The target was a JAB domain-containing protein from Bacillaceae.

Target sequence: MIFLSNNNGKLKISDHALQTMLGYRQIGKKDLEAGGILVGRWILDSNDVVVDDVSTPMPNDIRKRCFFKRNQKEHQQFLLQKWIESNGTQNYLGEWHTHPEPSPTPSPHDRKEWKRIIKEITGVDRLFFIIVGTEKIKAWEVSSLNGKIITLTLMERS

Starting minibinder sequence: DMLKNILKEVKKDLGADDMDSDKFMKEFQKENGKPIKEAAKNKSEEELYEIIFKIMKNFAKRYLGL

Modelled complex:
Amino acid sequence: MIFLSNNNGKLKISDHALQTMLGYRQIGKKDLEAGGILVGRWILDSNDVVVDDVSTPMPNDIRKRCFFKRNQKEHQQFLLQKWIESNGTQNYLGEWHTHPEPSPTPSPHDRKEWKRIIKEITGVDRLFFIIVGTEKIKAWEVSSLNGKIITLTLMERS
Amino acid sequence: DMLKNILKEVKKDLGADDMDSDKFMKEFQKENGKPIKEAAKNKSEEELYEIIFKIMKNFAKRYLGL
């Protein structure tokens, strides 16, 4: 699955990461929001980005029908392990969560959290955010320079 | 500090003595600075040195196109 980024780069979601997130779709009316972090590669000397893996819900996460808040320490341990195992090629790229609607849009809370996260991060010029609806997956890019949130365009699978 | 010592070893190991150390370190820390801080909380200095050496060497190969 490939999205077109604002800077003519591509955001590729690996099959492994995609299937992991799809497994958490809120198909049942009592299914809780799931989410985690996006982990993968900033392609050196390129605007391309690859999501190799994602974290999944962990014991101390807060999960409700329409709310998800990851436990920072538990998901940070996941990130650290991936960074070590990949010899530093896999890094934090942003976050994902599910919505119970077919075509997801970020809530005011989602947008506020994304702006908080991008303000706290250093060393990158943008982050990516994915919302998995019941029928569609959508992605956004947030600039570290100005906090602007841009909807990414889904490209056909190549 | 530790990172500068590791860079000296990486440059020696790759034969990259003429590489701009300041520019390299800026790019390296841009990508790896945060996870290094997190690793330092839970790893001994010896373990951290070995982890960072492997990571910095891998990054240097990509940086130099090797």
């Amino acid at each position: 699955m490939i999205f077109l980024s604002n800077n003519n780069g591509k955001l590729k979601i690996s099959d492994h990461a995609l299937q992991t997130m799809l497994g958490y779709r809120q198909i049942g009316k009592k299914d809780l929001e799931a989410g985690g972090i996006l982990v993968g590669r900033w392609i050196l000397d390129s605007n391309d980005v690859v999501v190799d893996d994602v974290s999944t819900p962990m014991p101390n996460d807060i999960r409700k029908r329409c709310f998800f808040k990851r436990n920072q320490k538990e998901h940070q341990q996941f990130l650290l392990q991936k960074w070590i195992e990949s010899n530093g090629t896999q890094n934090y790229l942003g976050e994902w969560h599910t919505h119970p609607e077919p075509s997801p849009t970020p809530s005011p809370h989602d947008r506020k959290e994304w702006k908080r996260i991008i303000k706290e991060i250093t060393g990158v010029d943008r982050l990516f955010f994915i919302i998995v609806g019941t029928e569609k997956i959508k992605a956004w890019e947030v600039s570290s320079l100005n906090g602007k949130i841009i909807t990414l365009t889904l490209m056909e699978r190549s | 500090d530790m990172l500068k010592n590791i860079l000296k070893e990486v440059k020696k190991d790759l034969g990259a003595d003429d590489m701009d150390s300041d520019k390299f370190m800026k790019e390296f820390q841009k990508e790896n600075g945060k996870p290094i801080k997190e690793a330092a909380k839970n790893k001994s200095e010896e373990e951290l040195y070995e982890i960072i050496f492997k990571i910095m060497k891998n990054f240097a190969k990509r940086y130099l196109g090797l």

All complexes described here were computed models, and the binding outcomes were predicted from them rather than measured.

The first mutant combined Pro35Val, Ala39Met and Ile55His. In the starting binder, which served as the parent, Pro35 and Ala39 on helix 2 lay against the target's Trp83 and Leu80, respectively, while Ile55 on helix 3 met its Trp83, Asn87 and Gly88. The edits were expected to reduce affinity and were dropped. The mutant could not be placed reliably on the target, so the cause remained unclear.

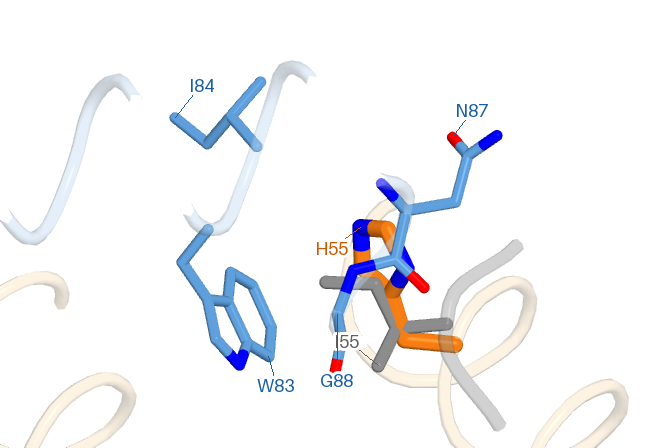
Ile55His near target Trp83, Ile84, Asn87 and Gly88, with the old side chain in gray, the new one in orange and target residues in blue. Dashes in these pictures mark polar contacts in a single prediction; only those that persist from model to model count as bonds in the text.

Ile6Leu and Lys34Tyr came next. Ile6 on helix 1 had no lasting contact with the target, and Lys34 on helix 2 only grazed target Gln76. This pair was expected to enhance affinity greatly, and the mutant became the parent. Leu6 stayed out of the interface, but Tyr34 settled against the target's Leu79, Tyr92 and Ile121, and binder Glu31 gained packing on target Trp42. An aromatic ring covering a hydrophobic patch was the likely source of the gain, although the edits were not tested separately.

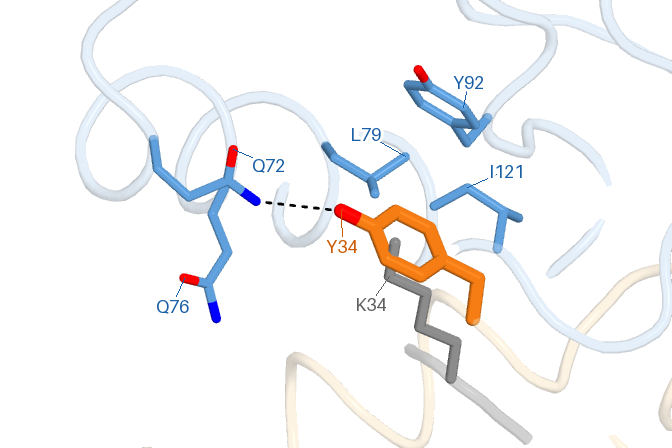
Lys34Tyr among target Gln72, Gln76, Leu79, Tyr92 and Ile121.

Glu31Gly and Ile36Leu altered two helix 2 residues that rested on target tryptophans, Trp42 and Trp83 respectively. Predicted affinity fell sharply, and the parent was kept. Leu36 still reached Trp83, but Gly31 only brushed the surface around Trp42, and binder Ile51 lost its contact with Trp83. Glycine offers no side chain for packing and tends to destabilize helices, either of which may have contributed.

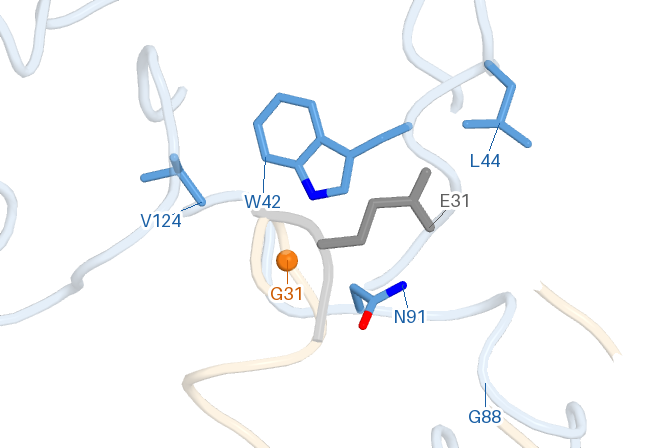
Glu31Gly with target Trp42, Leu44, Gly88, Asn91 and Val124.

Another mutant paired Ala39Met, at the small residue facing target Leu80, with Lys54Gln, at a helix 3 position lacking a steady partner. It was expected to reduce affinity and was set aside. Met39 reached both Leu80 and Trp83 of the target, and Gln54 lightly touched target Asn87, but binder Ile51 no longer met Trp83. The longer methionine may have disturbed the existing fit around that ring.

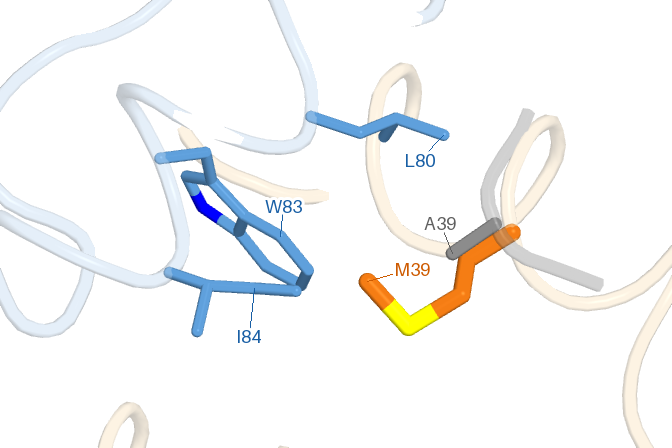
Ala39Met beside target Leu80, Trp83 and Ile84.

Lys12Arg, Glu38Leu and Asn42Lys were then introduced together. Of the old residues, only Glu38 on helix 2 engaged the target steadily, packing against its Gln76 and hydrogen-bonding to it. The combination was expected to enhance affinity, and all three edits were carried forward. Arg12 made no stable contact, while Leu38 kept the packing on Gln76 without the bond. Lys42 hydrogen-bonded to target Gln77 and lay against target Leu80, which binder Ala39 ceased to pack on. Lysine plausibly suited this mixed surface, its hydrocarbon stem meeting the leucine and its amino group the glutamine.

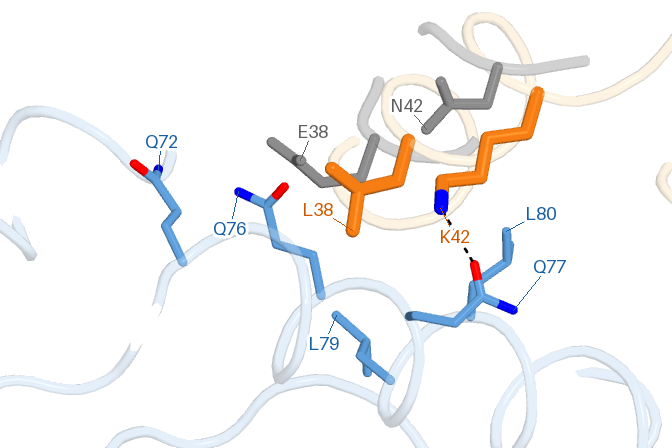
Glu38Leu and Asn42Lys along target Gln72, Gln76, Gln77, Leu79 and Leu80.

On helix 3, Asn58Phe replaced a residue that packed on target Asn87 and hydrogen-bonded to its backbone, and Phe59Arg replaced a ring resting on target Leu44. A large reduction in affinity was predicted, so neither edit was retained. Modeling gave no dependable arrangement of the complex. Losing a hydrogen-bonding amide and placing a charge beside a leucine were both possible liabilities.

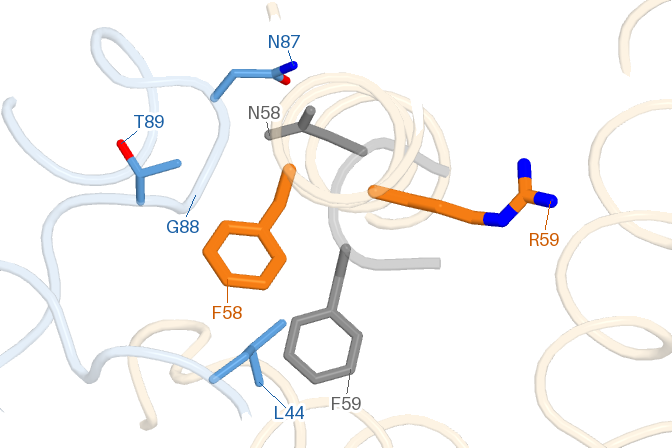
Asn58Phe and Phe59Arg, overlaid on the parent's pose, near target Leu44, Asn87, Gly88 and Thr89.

The next mutant carried Tyr34Leu, Ile36Thr and Ile51Val. In the parent, Tyr34 hydrogen-bonded to the target's Gln76 and covered its Leu79, Tyr92 and Ile121; both binder isoleucines touched target Trp83, and Ile51 also met target Ile84. These edits were expected to reduce affinity substantially and were discarded. Leu34 retained only Leu79 and Tyr92, Thr36 scarcely reached Trp83, and Val51 held only Ile84. Each side chain had become smaller, suggesting that the loss came from thinner packing at several points.

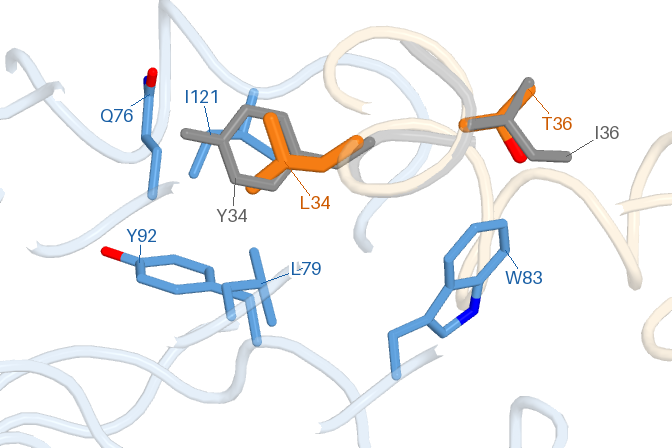
Tyr34Leu and Ile36Thr with target Gln76, Leu79, Trp83, Tyr92 and Ile121.

Ile55His, Asn58His and Arg62Thr all fell on helix 3, where Ile55 lay against the target's Trp83, Asn87 and Gly88, Asn58 bonded to the Asn87 backbone, and Arg62 leaned on target Leu44. Expected affinity dropped far below that of the parent, which was kept. His55 preserved the old contacts and added a hydrogen bond to the Gly88 backbone, and binder Lys54 gained one to Asn87. However, His58 and Thr62 hardly touched the target. The new bonds apparently could not repay what had been lost.

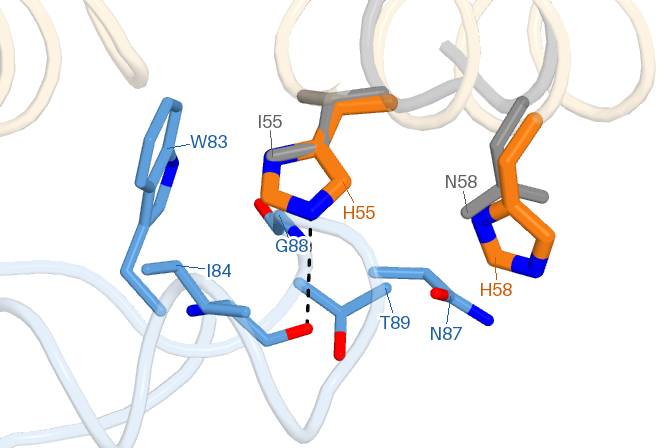
Ile55His and Asn58His facing target Trp83, Ile84, Asn87, Gly88 and Thr89.

Ile36Tyr and Asn58Tyr put aromatic rings in place of an isoleucine that touched target Trp83 and the asparagine bonded to target Asn87. The pair was expected to reduce affinity and was not adopted. Tyr36 made only glancing contact with Trp83, which now met binder Ile52 instead of Ile51. Tyr58 packed on the target's Asn87 and Thr89 but lacked the backbone bond. Extra bulk seemed a poor substitute for matching shape and hydrogen-bond geometry.

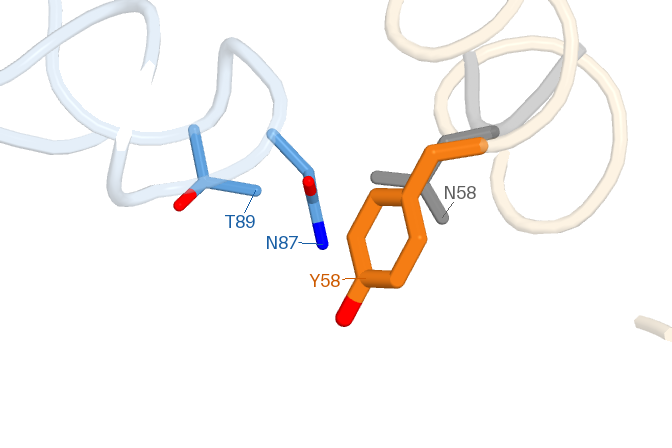
Asn58Tyr next to target Asn87 and Thr89.

Leu38Ser and Asn58Thr changed the leucine lying on target Gln76 and the asparagine bonded to the target's Asn87 backbone. The prediction was for much lower affinity, leaving the parent in place. Ser38 only skimmed the target's Gln76 and Leu80, and Thr58 touched Asn87 without bonding to it. The mutant probably suffered from giving up packing on one helix and a polar contact on the other.

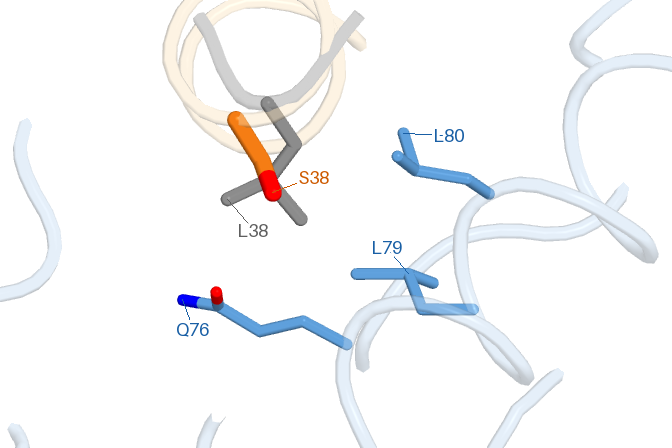
Leu38Ser near target Gln76, Leu79 and Leu80.

Ile36Tyr, Leu38Arg and Asn58Asp were combined at positions that had contacted the target's Trp83, Gln76 and Asn87, respectively. Together they were expected to reduce affinity markedly, and they were rejected. No trustworthy binding geometry emerged, so contacts could not show whether the larger ring or either new charge was responsible.

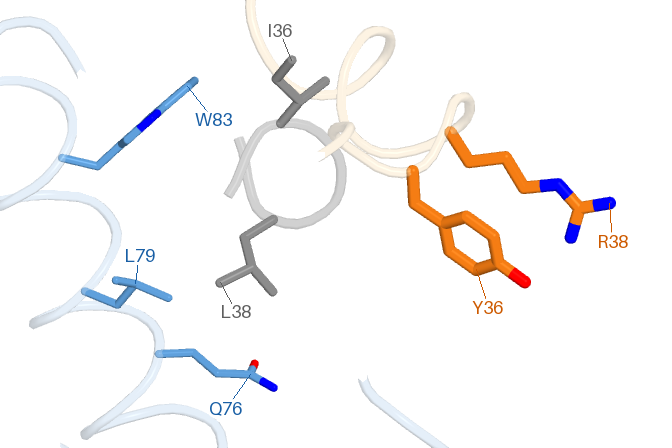
Ile36Tyr and Leu38Arg, superimposed on the parent's pose, with target Gln76, Leu79 and Trp83.

Glu31Ile and Pro35Ala addressed helix 2 residues that packed on the target's Trp42 and Trp83, respectively. Enhanced affinity was predicted, and this mutant became the parent. Both new residues kept the same partners, and binder Arg62 lost its contact with target Leu44, so the contacts alone did not explain the gain. Isoleucine may have offered the tryptophan a more suitable nonpolar surface, and alanine may have steadied the helix by restoring the backbone NH that proline lacks.

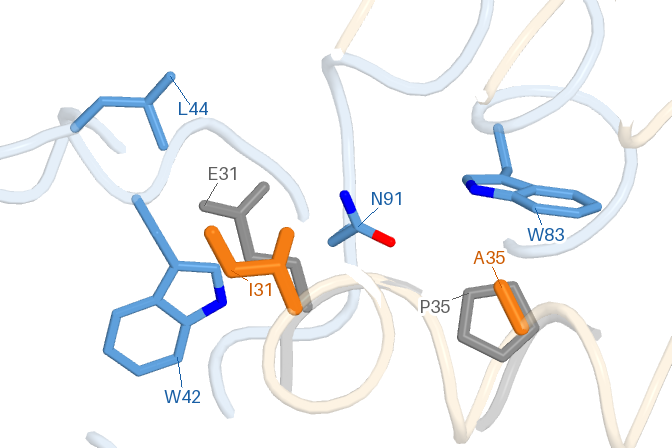
Glu31Ile and Pro35Ala with target Trp42, Leu44, Trp83 and Asn91.

Two loop edits followed, Asp17Glu and Lys43Phe. Asp17 had no regular target partner, and Lys43 only just reached target Ile84. Affinity was expected to stay about the same, and the parent was retained. Glu17 remained unengaged, Phe43 packed on Ile84, and binder Leu38 exchanged a contact with target Leu79 for one with Leu80. The added hydrophobic contact from the loop seemed to bring little net benefit.

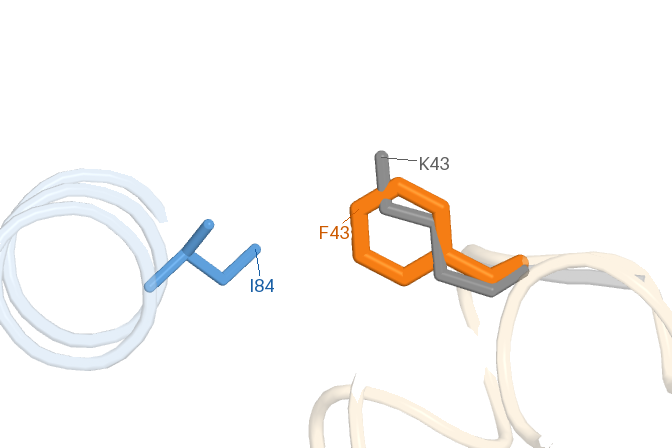
Lys43Phe beside target Ile84.

Tyr34Val, Ile55Ser and Asn58His replaced the ring on the target's Leu79, Tyr92 and Ile121 patch, the isoleucine against its Trp83, Asn87 and Gly88, and the amide bonded to its Asn87 backbone. A steep loss of affinity was expected, and the mutant went no further. Val34 had no steady contact. Ser55 bonded to the Gly88 backbone but packed only on that residue, His58 shifted to the target's Leu44 and Thr89, and binder Lys54 came to rest on Asn87. These contacts probably could not compensate for the lost hydrophobic packing and the missing bond to Asn87.

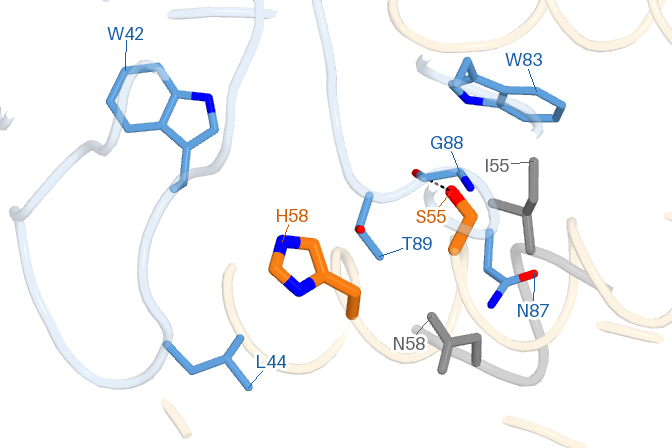
Ile55Ser and Asn58His amid target Trp42, Leu44, Trp83, Asn87, Gly88 and Thr89.

Lys43Phe was also tried with Asn58Ser, changing the lysine that grazed target Ile84 and the asparagine bonded to target Asn87. Predicted affinity was essentially unchanged, and the parent stood. Phe43 again met Ile84, binder Leu38 again moved from target Leu79 to Leu80, and Ser58 formed a hydrogen bond to Asn87. Since the other mutant bearing Phe43 had also been neutral, serine appeared to be tolerated, perhaps because it preserved a bond to the same target residue.

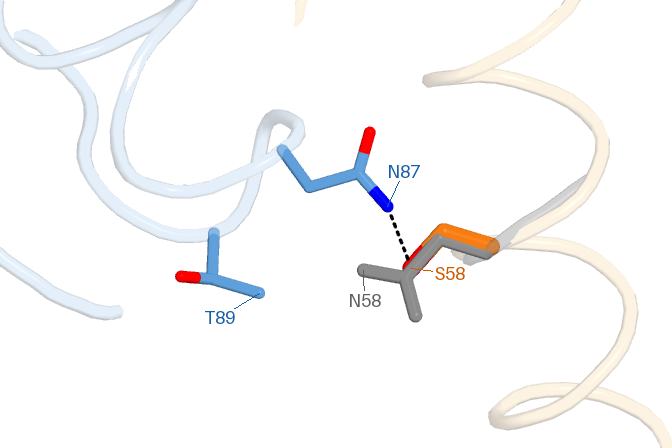
Asn58Ser with target Asn87 and Thr89.

Lys30Asn, Ile55His and Asn58Thr were made in one mutant. Lys30 on helix 2 had formed a salt bridge with target Asp125, Ile55 had packed on the target's Trp83, Asn87 and Gly88, and Asn58 had bonded to the Asn87 backbone. The edits were expected to reduce affinity severely and were not kept. Asn30 lay on target Gly123, His55 added target Ile84 to the old contacts, and Thr58 merely packed on Asn87. Losing the salt bridge and hydrogen bond probably mattered, as may placing a polar imidazole against nonpolar side chains.

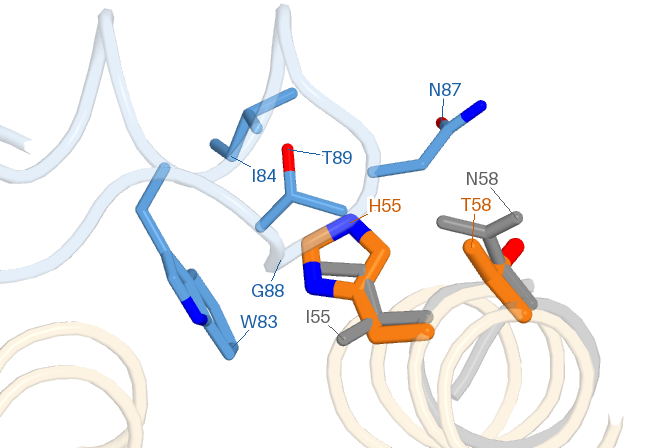
Ile55His and Asn58Thr against target Trp83, Ile84, Asn87, Gly88 and Thr89.

The best design overall carried Ile6Leu, Lys12Arg, Glu31Ile, Lys34Tyr, Pro35Ala, Glu38Leu and Asn42Lys. Its interface was modeled with confidence, and the accumulated edits were expected to enhance affinity greatly over the starting binder.

Final sequence: DMLKNLLKEVKRDLGADDMDSDKFMKEFQKINGYAIKLAAKKKSEEELYEIIFKIMKNFAKRYLGL

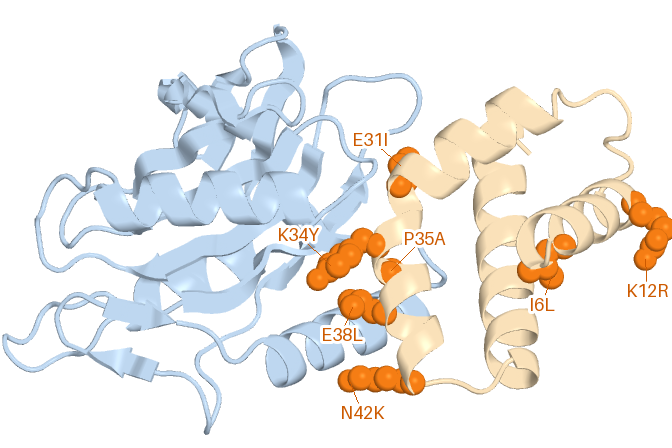
The final complex, with the target in pale blue, the binder in pale orange and side chains that differ from the start as orange spheres.

For this target, the predictions favored two helices presenting closely fitted nonpolar side chains alongside a few specific polar groups. Target Trp83 was the center, surrounded by the binder's Ala35, Ile36, Ile51 and Ile55 and hydrogen-bonded by its Asn32. The largest predicted gain came with a tyrosine at binder position 34, covering the target's Leu79, Tyr92 and Ile121 and, in the final design, bonding to its Gln76. Hydrophobic residues at binder positions 31, 38 and 59 extended the packing to the target's Trp42, Leu79 and Leu44. The favored polar groups were lysines at binder positions 30 and 42, reaching target Asp125 and Gln77, and asparagine or serine at 58, bonding to target Asn87.

The predictions disfavored mutants that shrank the binder's side chains at 31, 34 or 38, added bulk at 36 or 39, put histidine or serine at 55, or gave up the hydrogen bond at 58. Those edits always came with others, so their individual costs remained uncertain, but new contacts repeatedly failed to make up for established ones that were lost.